The surface covered by the binder is a strand-rich face of a CopC domain-containing protein, with loops along its rim. CopC proteins are best known for binding copper in the bacterial periplasm. The sequences of the target and of the 92-residue minibinder used as the starting design are as follows.

Target sequence: MRIRSMMMGAAALVAVGTFAVHAQAEGFENIVLSASKDAKETQVTFAPDTAKIFLSADLTDAVASGSKLTVSWISVDSGGVAPANYKIDEVSFEIGKIENHVDSSMTKPDAGWPVGAYQVQIAVDGTMKEAVDFSVK

Starting design: EEEEEEERRRRYRRRRKAKIPSEEVAEELYDELYDAFGEDPYVFIFIDRRKRIVTVFLRYEPDIDEAREIVEEIADEYGMEGSISWSEVSRR

Structure prediction before any mutation:
Amino acid sequence: MRIRSMMMGAAALVAVGTFAVHAQAEGFENIVLSASKDAKETQVTFAPDTAKIFLSADLTDAVASGSKLTVSWISVDSGGVAPANYKIDEVSFEIGKIENHVDSSMTKPDAGWPVGAYQVQIAVDGTMKEAVDFSVK
Amino acid sequence: EEEEEEERRRRYRRRRKAKIPSEEVAEELYDELYDAFGEDPYVFIFIDRRKRIVTVFLRYEPDIDEAREIVEEIADEYGMEGSISWSEVSRR
């Protein structure tokens, strides 16, 4: 087998076409980003004085019990104030067998949210599964 | 004592007028937060030089009030406004 060594990693998934299934790999549904904990509709733009920004997501069966979830908050573009795609927070935890929902939130900085573009990411065992964009204006 | 006060005032004025190197502010913030909490705190630092604001993003586990005092004190040394934020996560 000419390609078994290097292609058996992540690249092997691309060669077999299973990467398309993996790229569509669900793990999360009913994803909501909002200024309110119980919001049903996603909000994509927030004012700098927004008290708290909440991310809510349901887990599907694609997220195995015992998986390590990582929620990352990213400053994507701050107009040159900070580097592009600057990670501003990250929390990791293990998901249990009966757990099917995750919430994350970030509290307004004392001086207000820096204006710019942001993203919240959810990763499972080091692989990013969801990315939710928002802006502060 | 007069010389020390004069030097402290000269340092303060220079930092307010000159560009604020993010490395220097960030290093002092990391050092002081580490000393206060006794372990490597997971922090990210965002510096707005134009508005002269330094924002520290903390993991919730540190004592927030103590962290705020530290950040405000150090920011003031650089002629900046200190600002903190933190994130939370839960599951069910």

Two stretches of the target dominate this face. One runs from Tyr86 to Ile95 and alternates between greasy residues (Ile88, Val91, Phe93) and acidic ones (Asp89, Glu90, Glu94). The other runs from Asn100 to Thr107 and leads into a loop containing Pro109, Asp110 and Ala111. Pro83 and its neighbours form a further small hydrophobic patch, and Lys52 adds an isolated positive charge.

The starting design lays its strand 5, residues 83 to 92, along the second stretch, largely through backbone hydrogen bonds. Its strands 3 and 4 and the nearby loops cover the first stretch, and Arg68 on helix 3 reaches Asp110. All structures and outcomes discussed here are computed, and none has been measured.

The first candidate carries one substitution on binder strand 4, p.Phe57Val. It outperforms the starting design in silico and becomes the current lead. Phe57 rests against Ile88, Met106 and Pro109 of the target, whereas Val57 is modelled against Asp89 only. Nearby, binder Ser85 and Trp86 gain hydrogen bonds to Thr107, while Ser87 loses its backbone hydrogen bond to Asp89 and its contact with Met106, and Glu88 loses a backbone hydrogen bond to Ser104. This mixed exchange does not explain the predicted gain.

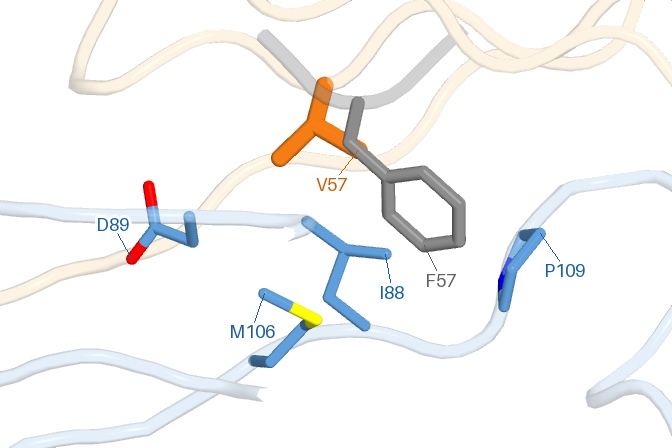
Close-up of p.Phe57Val, with the old side chain in gray, the new one in orange and target residues Ile88, Asp89, Met106 and Pro109 in blue. The close-ups each come from a single predicted structure, whose polar contacts are dashed; the discussion ignores those that don't recur across predictions.

The next candidate changes strand 5 of the binder near its end, p.Arg91Thr. It scores level with the current lead, which is retained. Arg91 lies along Phe93, Ile95 and Glu99 of the target, forms a salt bridge with Glu99 and uses its side chain to hydrogen-bond the backbone of Glu94. Thr91 gives up the charge pair but still touches Phe93 and Glu99, adds Val102 and hydrogen-bonds Glu99. That remaining polar link to Glu99 may be what offsets the lost charge.

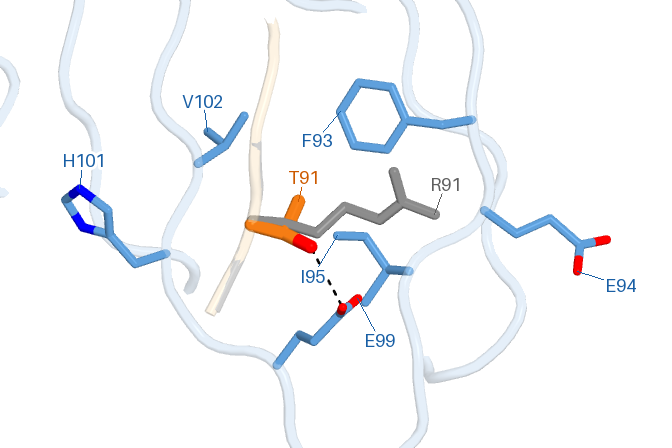
Close-up of p.Arg91Thr beside target residues Phe93, Glu94, Ile95, Glu99, His101 and Val102.

Two substitutions then arrive together, p.Lys19Trp on strand 2 and p.Phe44Pro in a loop. The pair ranks higher than the current lead and replaces it. Lys19 has no lasting contact with the target; Trp19 settles against Pro83 and Tyr86 and makes a backbone hydrogen bond to Tyr86. Phe44 lies over Lys87, Ile88, Asp89 and Glu90, while Pro44 touches Tyr86 and Ile88. Around them, the side chains of binder Tyr42 and Arg59 gain hydrogen bonds to the backbone of Lys87 and Glu90 respectively, and Phe46 reaches Ile88. An aromatic side chain plausibly suits the Pro83 and Tyr86 patch better than a charged lysine does, but the pair does not show how much either change contributes.

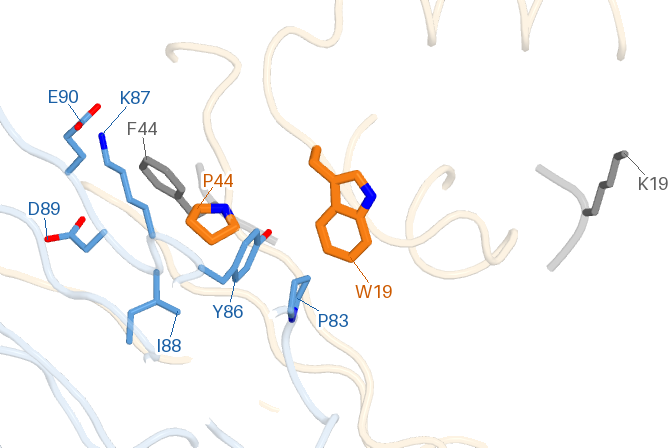
Close-up of p.Phe44Pro and p.Lys19Trp near target residues Pro83, Tyr86, Lys87, Ile88, Asp89 and Glu90.

The following candidate combines p.Thr55Ser on strand 4 with p.Arg59Glu in the loop after it. It underperforms the current lead in silico and is set aside. Thr55 packs against the target's Pro109, a contact that Ser55 does not keep. Arg59 hydrogen-bonds the backbone of Glu90 through its side chain and lies against Val91; Glu59 only grazes Asp89, Glu90 and Val91. Binder Phe46 also loses Ile88 and Pro114. Placing a negative charge beside two acidic target residues is a likely part of the problem, although the serine may contribute too.

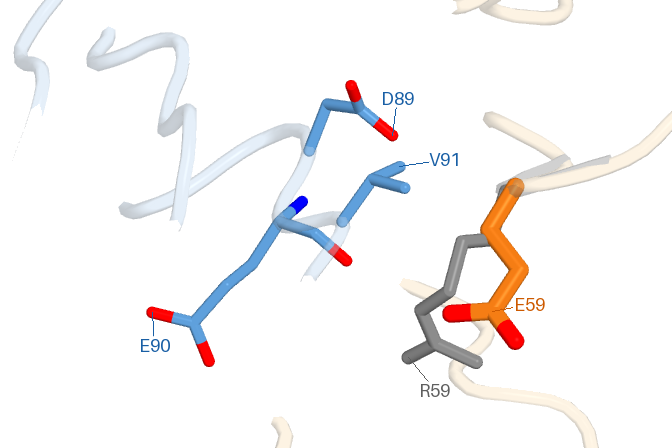
Close-up of p.Arg59Glu beside target residues Asp89, Glu90 and Val91.

Another double candidate alters two tryptophans, p.Trp19Pro on strand 2 and p.Trp86Phe on strand 5. It is predicted to diminish binding severely, so the current lead stands. In that lead, Trp19 packs against Pro83 and Tyr86 and makes its backbone hydrogen bond to Tyr86, while Trp86 covers Thr107 and pairs with it backbone to backbone. With both changed, the model settles on no trustworthy placement, so there are no new contacts to compare. Proline tends to disrupt strands, which may matter at position 19, but the drop cannot be divided between the two sites.

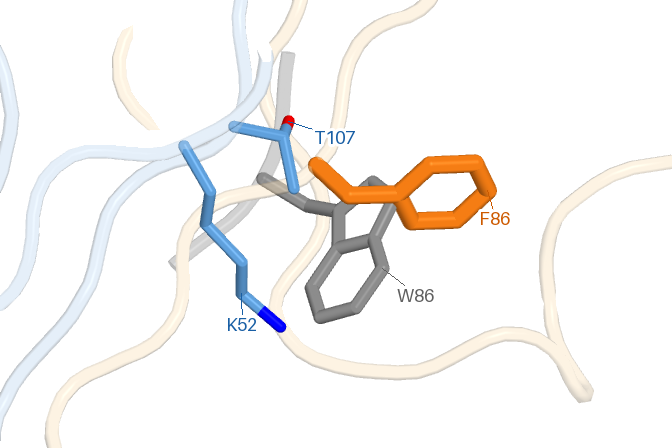
Close-up of p.Trp86Phe laid onto the earlier design's pose, with target residues Lys52 and Thr107.

Strand 5 is altered twice in the next candidate, by p.Ile84Leu and p.Trp86Ile. This version scores far below the current lead, which does not change. Ile84 meets the target through backbone hydrogen bonds with Asp110, and Trp86 through backbone pairing and side-chain packing at Thr107. Again the computed arrangement is too uncertain to read contacts from. Leucine resembles isoleucine in size and greasiness, so the loss of the large aromatic at 86 is the likelier cause, though this pair cannot prove it.

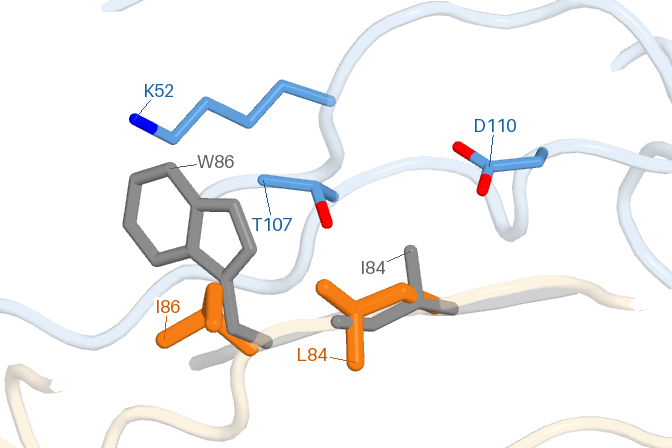
Close-up of p.Trp86Ile and p.Ile84Leu laid onto the earlier design's pose, with target residues Lys52, Thr107 and Asp110.

The two ends of strand 5 change next, through p.Ser83Asn and p.Arg92Gln. The candidate ranks far lower than the current lead and is not carried forward. Ser83 uses its side chain to hydrogen-bond the backbone of Asp110 and Ala111 and also touches Ala111. Arg92 pairs through its backbone with Asn100 and His101 and packs against His101. No dependable pose emerges for the variant. Asparagine is bulkier than serine and may crowd the Asp110 end, but either substitution, or both, could be responsible.

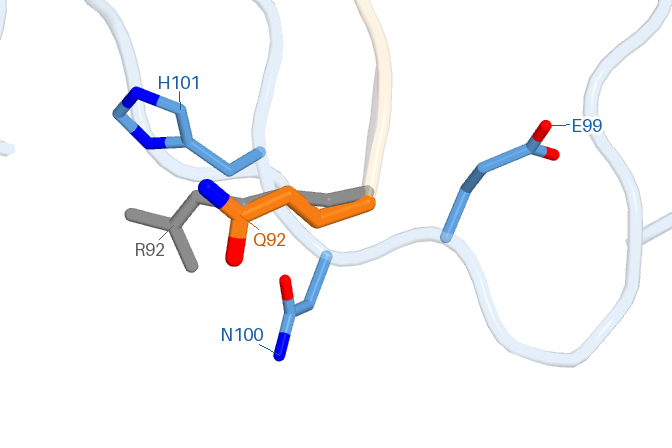
Close-up of p.Arg92Gln beside target residues Glu99, Asn100 and His101.

In the next candidate, p.Pro44Tyr in the loop is joined by p.Ile84Leu on strand 5. It is predicted to bind about as well as the current lead, which is kept. Pro44 touches Tyr86 and Ile88, whereas Tyr44 spreads over Lys87, Ile88, Asp89 and Glu90. Leu84 retains both backbone hydrogen bonds with Asp110. On the debit side, Tyr42 no longer hydrogen-bonds the backbone of Lys87 and Phe46 leaves Ala82. Position 84 appears to work mainly through its backbone, which would make the exchange of one greasy side chain for another a mild one.

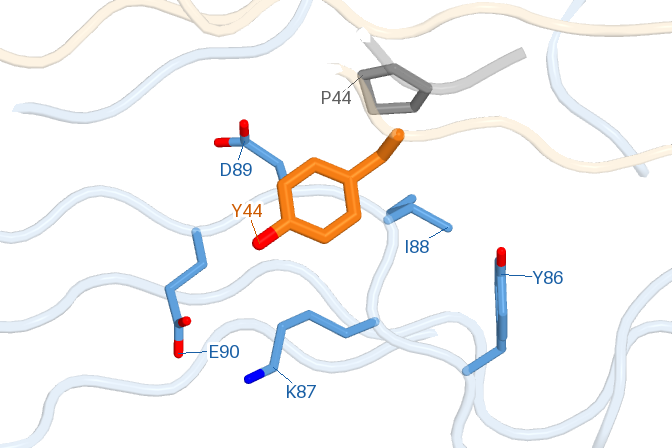
Close-up of p.Pro44Tyr near target residues Tyr86, Lys87, Ile88, Asp89 and Glu90.

A single substitution on helix 3, p.Arg68Ser, defines the next candidate. It is far inferior to the current lead in silico, and the lead remains. Arg68 forms a salt bridge with the target's Asp110; Ser68 makes no lasting contact. Binder Glu72 no longer sits close to Asp110, which removes a like-charge proximity, and Ser83 loses its packing on Ala111. The simplest inference is that Asp110 needs a positive partner, which an uncharged serine cannot be.

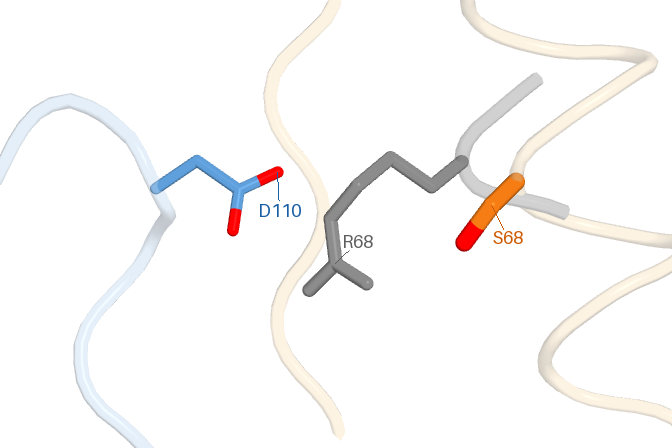
Close-up of p.Arg68Ser beside target residue Asp110.

Strand 5 then takes p.Glu81Tyr just before the paired stretch and p.Arg91Gln near its end. The result is indistinguishable from the current lead, so nothing is carried forward. Glu81 merely brushes Ala111, while Tyr81 packs against Asp110 and Ala111. Gln91 loses the salt bridge with Glu99 but stays against Phe93 and Glu99, adds Ile95 and keeps the side-chain hydrogen bond to the backbone of Glu94. Phe46 loses Ile88. Glutamine's polar side chain may preserve enough at position 91, although a benefit from Tyr81 could be masking a cost.

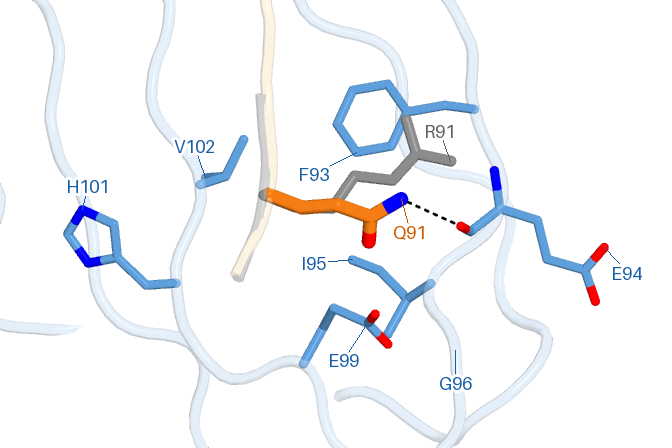
Close-up of p.Arg91Gln near target residues Phe93, Glu94, Ile95, Gly96, Glu99, His101 and Val102.

The next candidate trims one side chain in the middle of strand 5, p.Val89Ala. It scores far below the current lead, which is retained. Val89 packs against Val91 and Phe93 of the target; Ala89 is still modelled against both and also touches Ser104. Elsewhere Val57 and Ser87 gain contacts, while Arg59 loses its hydrogen bond to the backbone of Glu90 and its packing on Val91, and Ser85 loses its hydrogen bond to Thr107. Alanine offers less greasy surface to Val91 and Phe93, but the contacts do not account for so large a predicted drop.

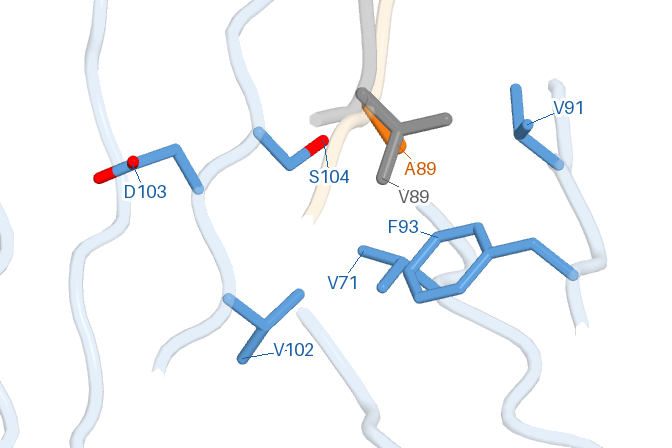
Close-up of p.Val89Ala near target residues Val71, Val91, Phe93, Val102, Asp103, Ser104 and Ser105.

Now p.Trp86Ile is tried alone. The candidate ranks far lower than the current lead and is discarded. Trp86 packs on Thr107 and pairs with its backbone; Ile86 instead pairs with the backbone of Asp110. Trp19 loses Pro83 and Tyr86, and Ser83 loses Ala111, while a new salt bridge between Arg59 and Asp89 does not compensate. Isoleucine is smaller and not aromatic, so it probably cannot replace the tryptophan's cover over Thr107. Here the predicted loss belongs to position 86 alone.

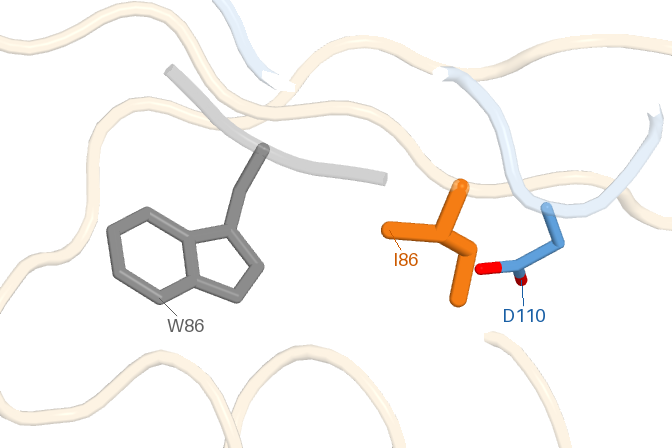
Close-up of p.Trp86Ile, with the old binder laid onto the new pose, beside target residue Asp110.

Position 88, also on strand 5, is altered by p.Glu88Leu. The candidate is predicted to diminish binding severely, and the current lead holds. Glu88 forms a salt bridge with the target's Lys52 and pairs backbone to backbone with Ser105. The model gives no reliable position for the leucine version. An uncharged side chain cannot answer Lys52, which offers a plausible reason for the drop.

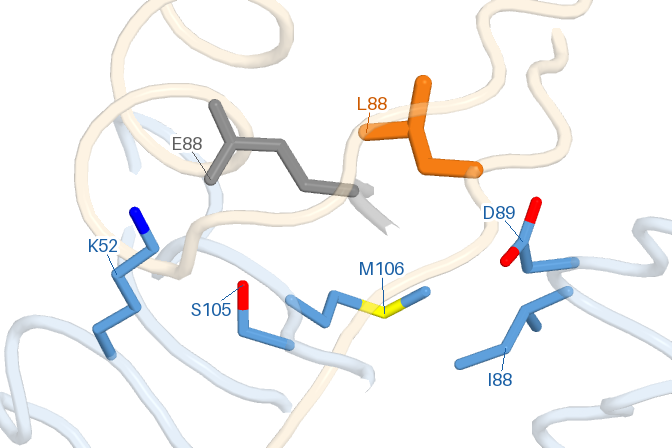
Close-up of p.Glu88Leu laid onto the earlier design's pose, with target residues Lys52, Ile88, Asp89, Ser105 and Met106.

The next candidate pairs p.Arg16Gly in a loop with p.Val57Phe on strand 4, the latter restoring the residue of the starting design. It outperforms the current lead in silico and takes its place. Neither Arg16 nor Gly16 has a lasting contact with the target. Val57 touches Ile88, and Phe57 reaches both Ile88 and Met106. Tyr12 gains Tyr86, and Phe46 gains Ser75 and Ser78, but Trp19 loses its packing on Pro83 and Tyr86, and Ser85 its hydrogen bond to Thr107. The larger phenylalanine may fill the space by Met106 better in this context, yet valine scores above it in the original one, and the share due to glycine is unknown.

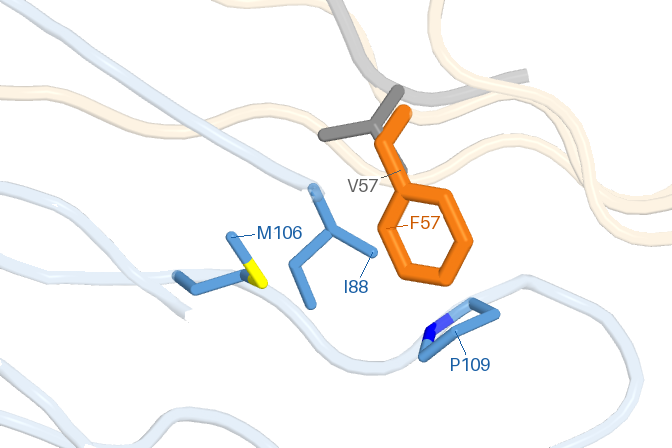
Close-up of p.Val57Phe beside target residues Ile88, Met106 and Pro109.

Strand 5 is changed at two points in the following candidate, p.Ser83Arg and p.Glu88Ala. It falls far below the current lead in the predicted ranking, and the lead is unchanged. Ser83 hydrogen-bonds the backbone of Asp110 and Ala111 through its side chain; Glu88 holds Lys52 by a salt bridge and pairs through its backbone with Ser104 and Ser105. No credible pose is available for the double variant. Alanine, like leucine, lacks the charge to meet Lys52, but the large arginine at 83 may be equally to blame.

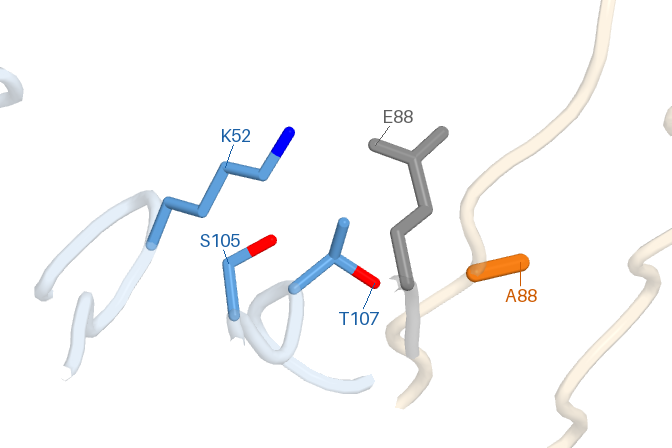
Close-up of p.Glu88Ala laid onto the earlier design's pose, with target residues Lys52, Ser105 and Thr107.

Position 57 returns with p.Phe57Ile. This candidate matches the current lead in silico without displacing it. Phe57 packs on Ile88 and Met106, and Ile57 keeps only Ile88. Ser85 regains its hydrogen bond to Thr107 and Ser87 packs on Asp89, while Phe46 gives up Ser75, Ser78 and Ile88. Isoleucine remains hydrophobic, which may be enough beside Ile88.

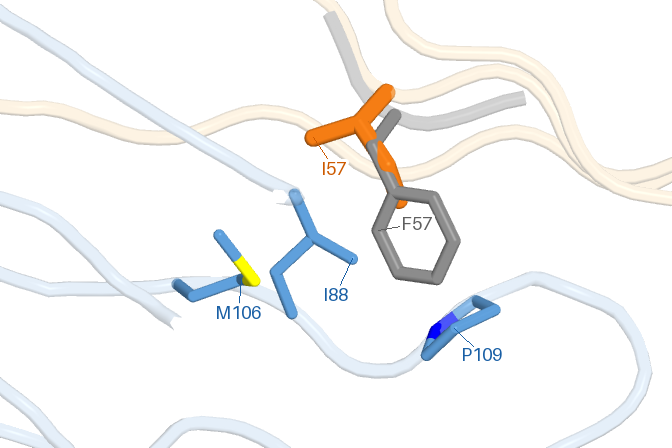
Close-up of p.Phe57Ile beside target residues Ile88, Met106 and Pro109.

The substitution p.Glu88Leu is then repeated on the newer lead. Once more the candidate scores far below it, and the lead stays. This time there is a pose to examine. Leu88 keeps the backbone pairing with Ser105 but loses the salt bridge with Lys52 and the backbone hydrogen bond to Ser104. The binder as a whole shifts, Tyr12 leaves Pro83 and Tyr86, and Trp19 loses its backbone hydrogen bond to Tyr86. The missing charge opposite Lys52 is again the likeliest explanation.

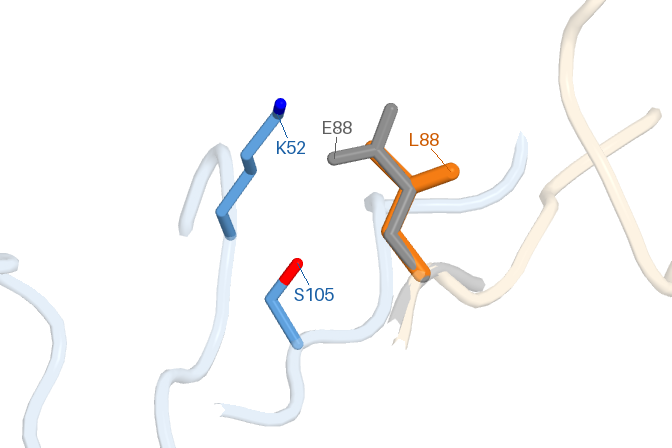
Close-up of p.Glu88Leu beside target residues Lys52 and Ser105.

The last candidate places a long, charged side chain on strand 5, p.Ser90Lys. It ranks level with the current lead, which is kept. Ser90 meets the target only through backbone pairing with Asp103, and Lys90 preserves that pairing. Val89 gains Ser104, while Arg59 loses its hydrogen bond to the backbone of Glu90. Because the contact at position 90 is made by the backbone, the nature of the side chain probably matters little.

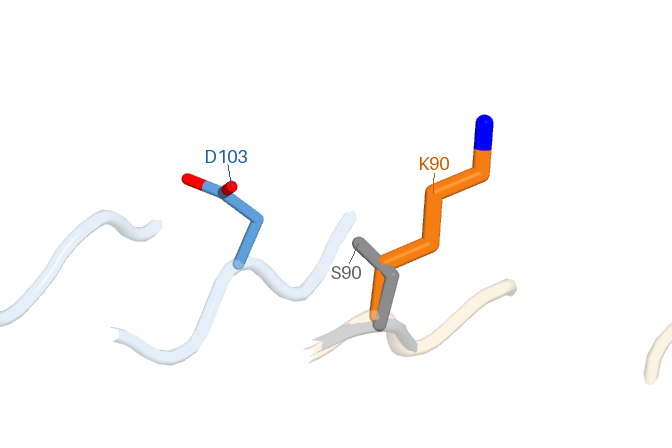
Close-up of p.Ser90Lys beside target residue Asp103.

The best design overall is therefore the candidate that introduces Gly16 and restores Phe57. It differs from the starting design by p.Arg16Gly, p.Lys19Trp and p.Phe44Pro, and is predicted to bind far better than that design.

Final design: EEEEEEERRRRYRRRGKAWIPSEEVAEELYDELYDAFGEDPYVPIFIDRRKRIVTVFLRYEPDIDEAREIVEEIADEYGMEGSISWSEVSRR

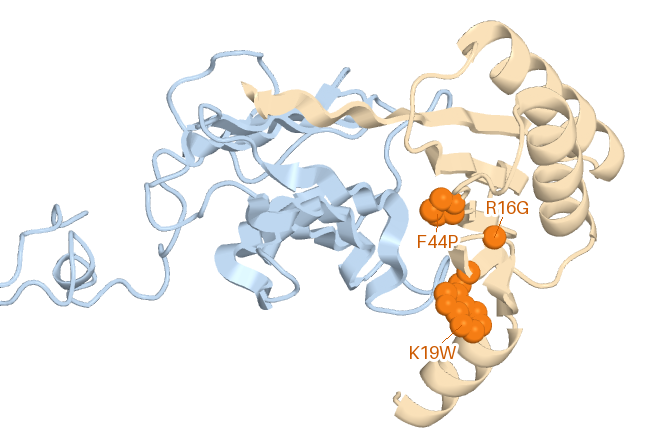
The whole final complex, with the target in pale blue, the binder in pale orange and the side chains that differ from the starting design as orange spheres.

Taken together, the predictions favor a binder that pairs a strand with target residues Asn100 to Asp110 and places a few specific side chains along it. Position 86 calls for a tryptophan over Thr107: isoleucine fails there on its own, and phenylalanine fails in company with a change at 19. Position 88 calls for a negative charge facing Lys52, since leucine is strongly disfavored in two backgrounds. Position 68 calls for a positive charge facing Asp110; serine is not enough. Position 89 favors valine over alanine against Val91 and Phe93, for reasons the contacts only partly reveal. Small, polar Ser83 seems well suited to the backbone at Asp110 and Ala111, but its replacements were tested only alongside other changes.

Other positions are more forgiving. At 91, threonine alone does as well as arginine, and glutamine does so beside Tyr81. At 90, serine and lysine are equivalent. Leucine at 84 is tolerated together with Tyr44, which itself does no better than proline in that pairing. Position 57 favors a hydrophobic side chain, but the preferred size depends on the rest of the design. Tryptophan at 19 and proline at 44 improve the prediction as a pair, and glycine at 16 does so only in combination with Phe57, so their separate merits remain open.

What the predictions advise against is losing the charges that answer Lys52 and Asp110, or shrinking the side chains at 86 and 89. They also caution, less firmly, against an acidic residue at 59 beside Asp89 and Glu90, because that change was tested only together with Ser55.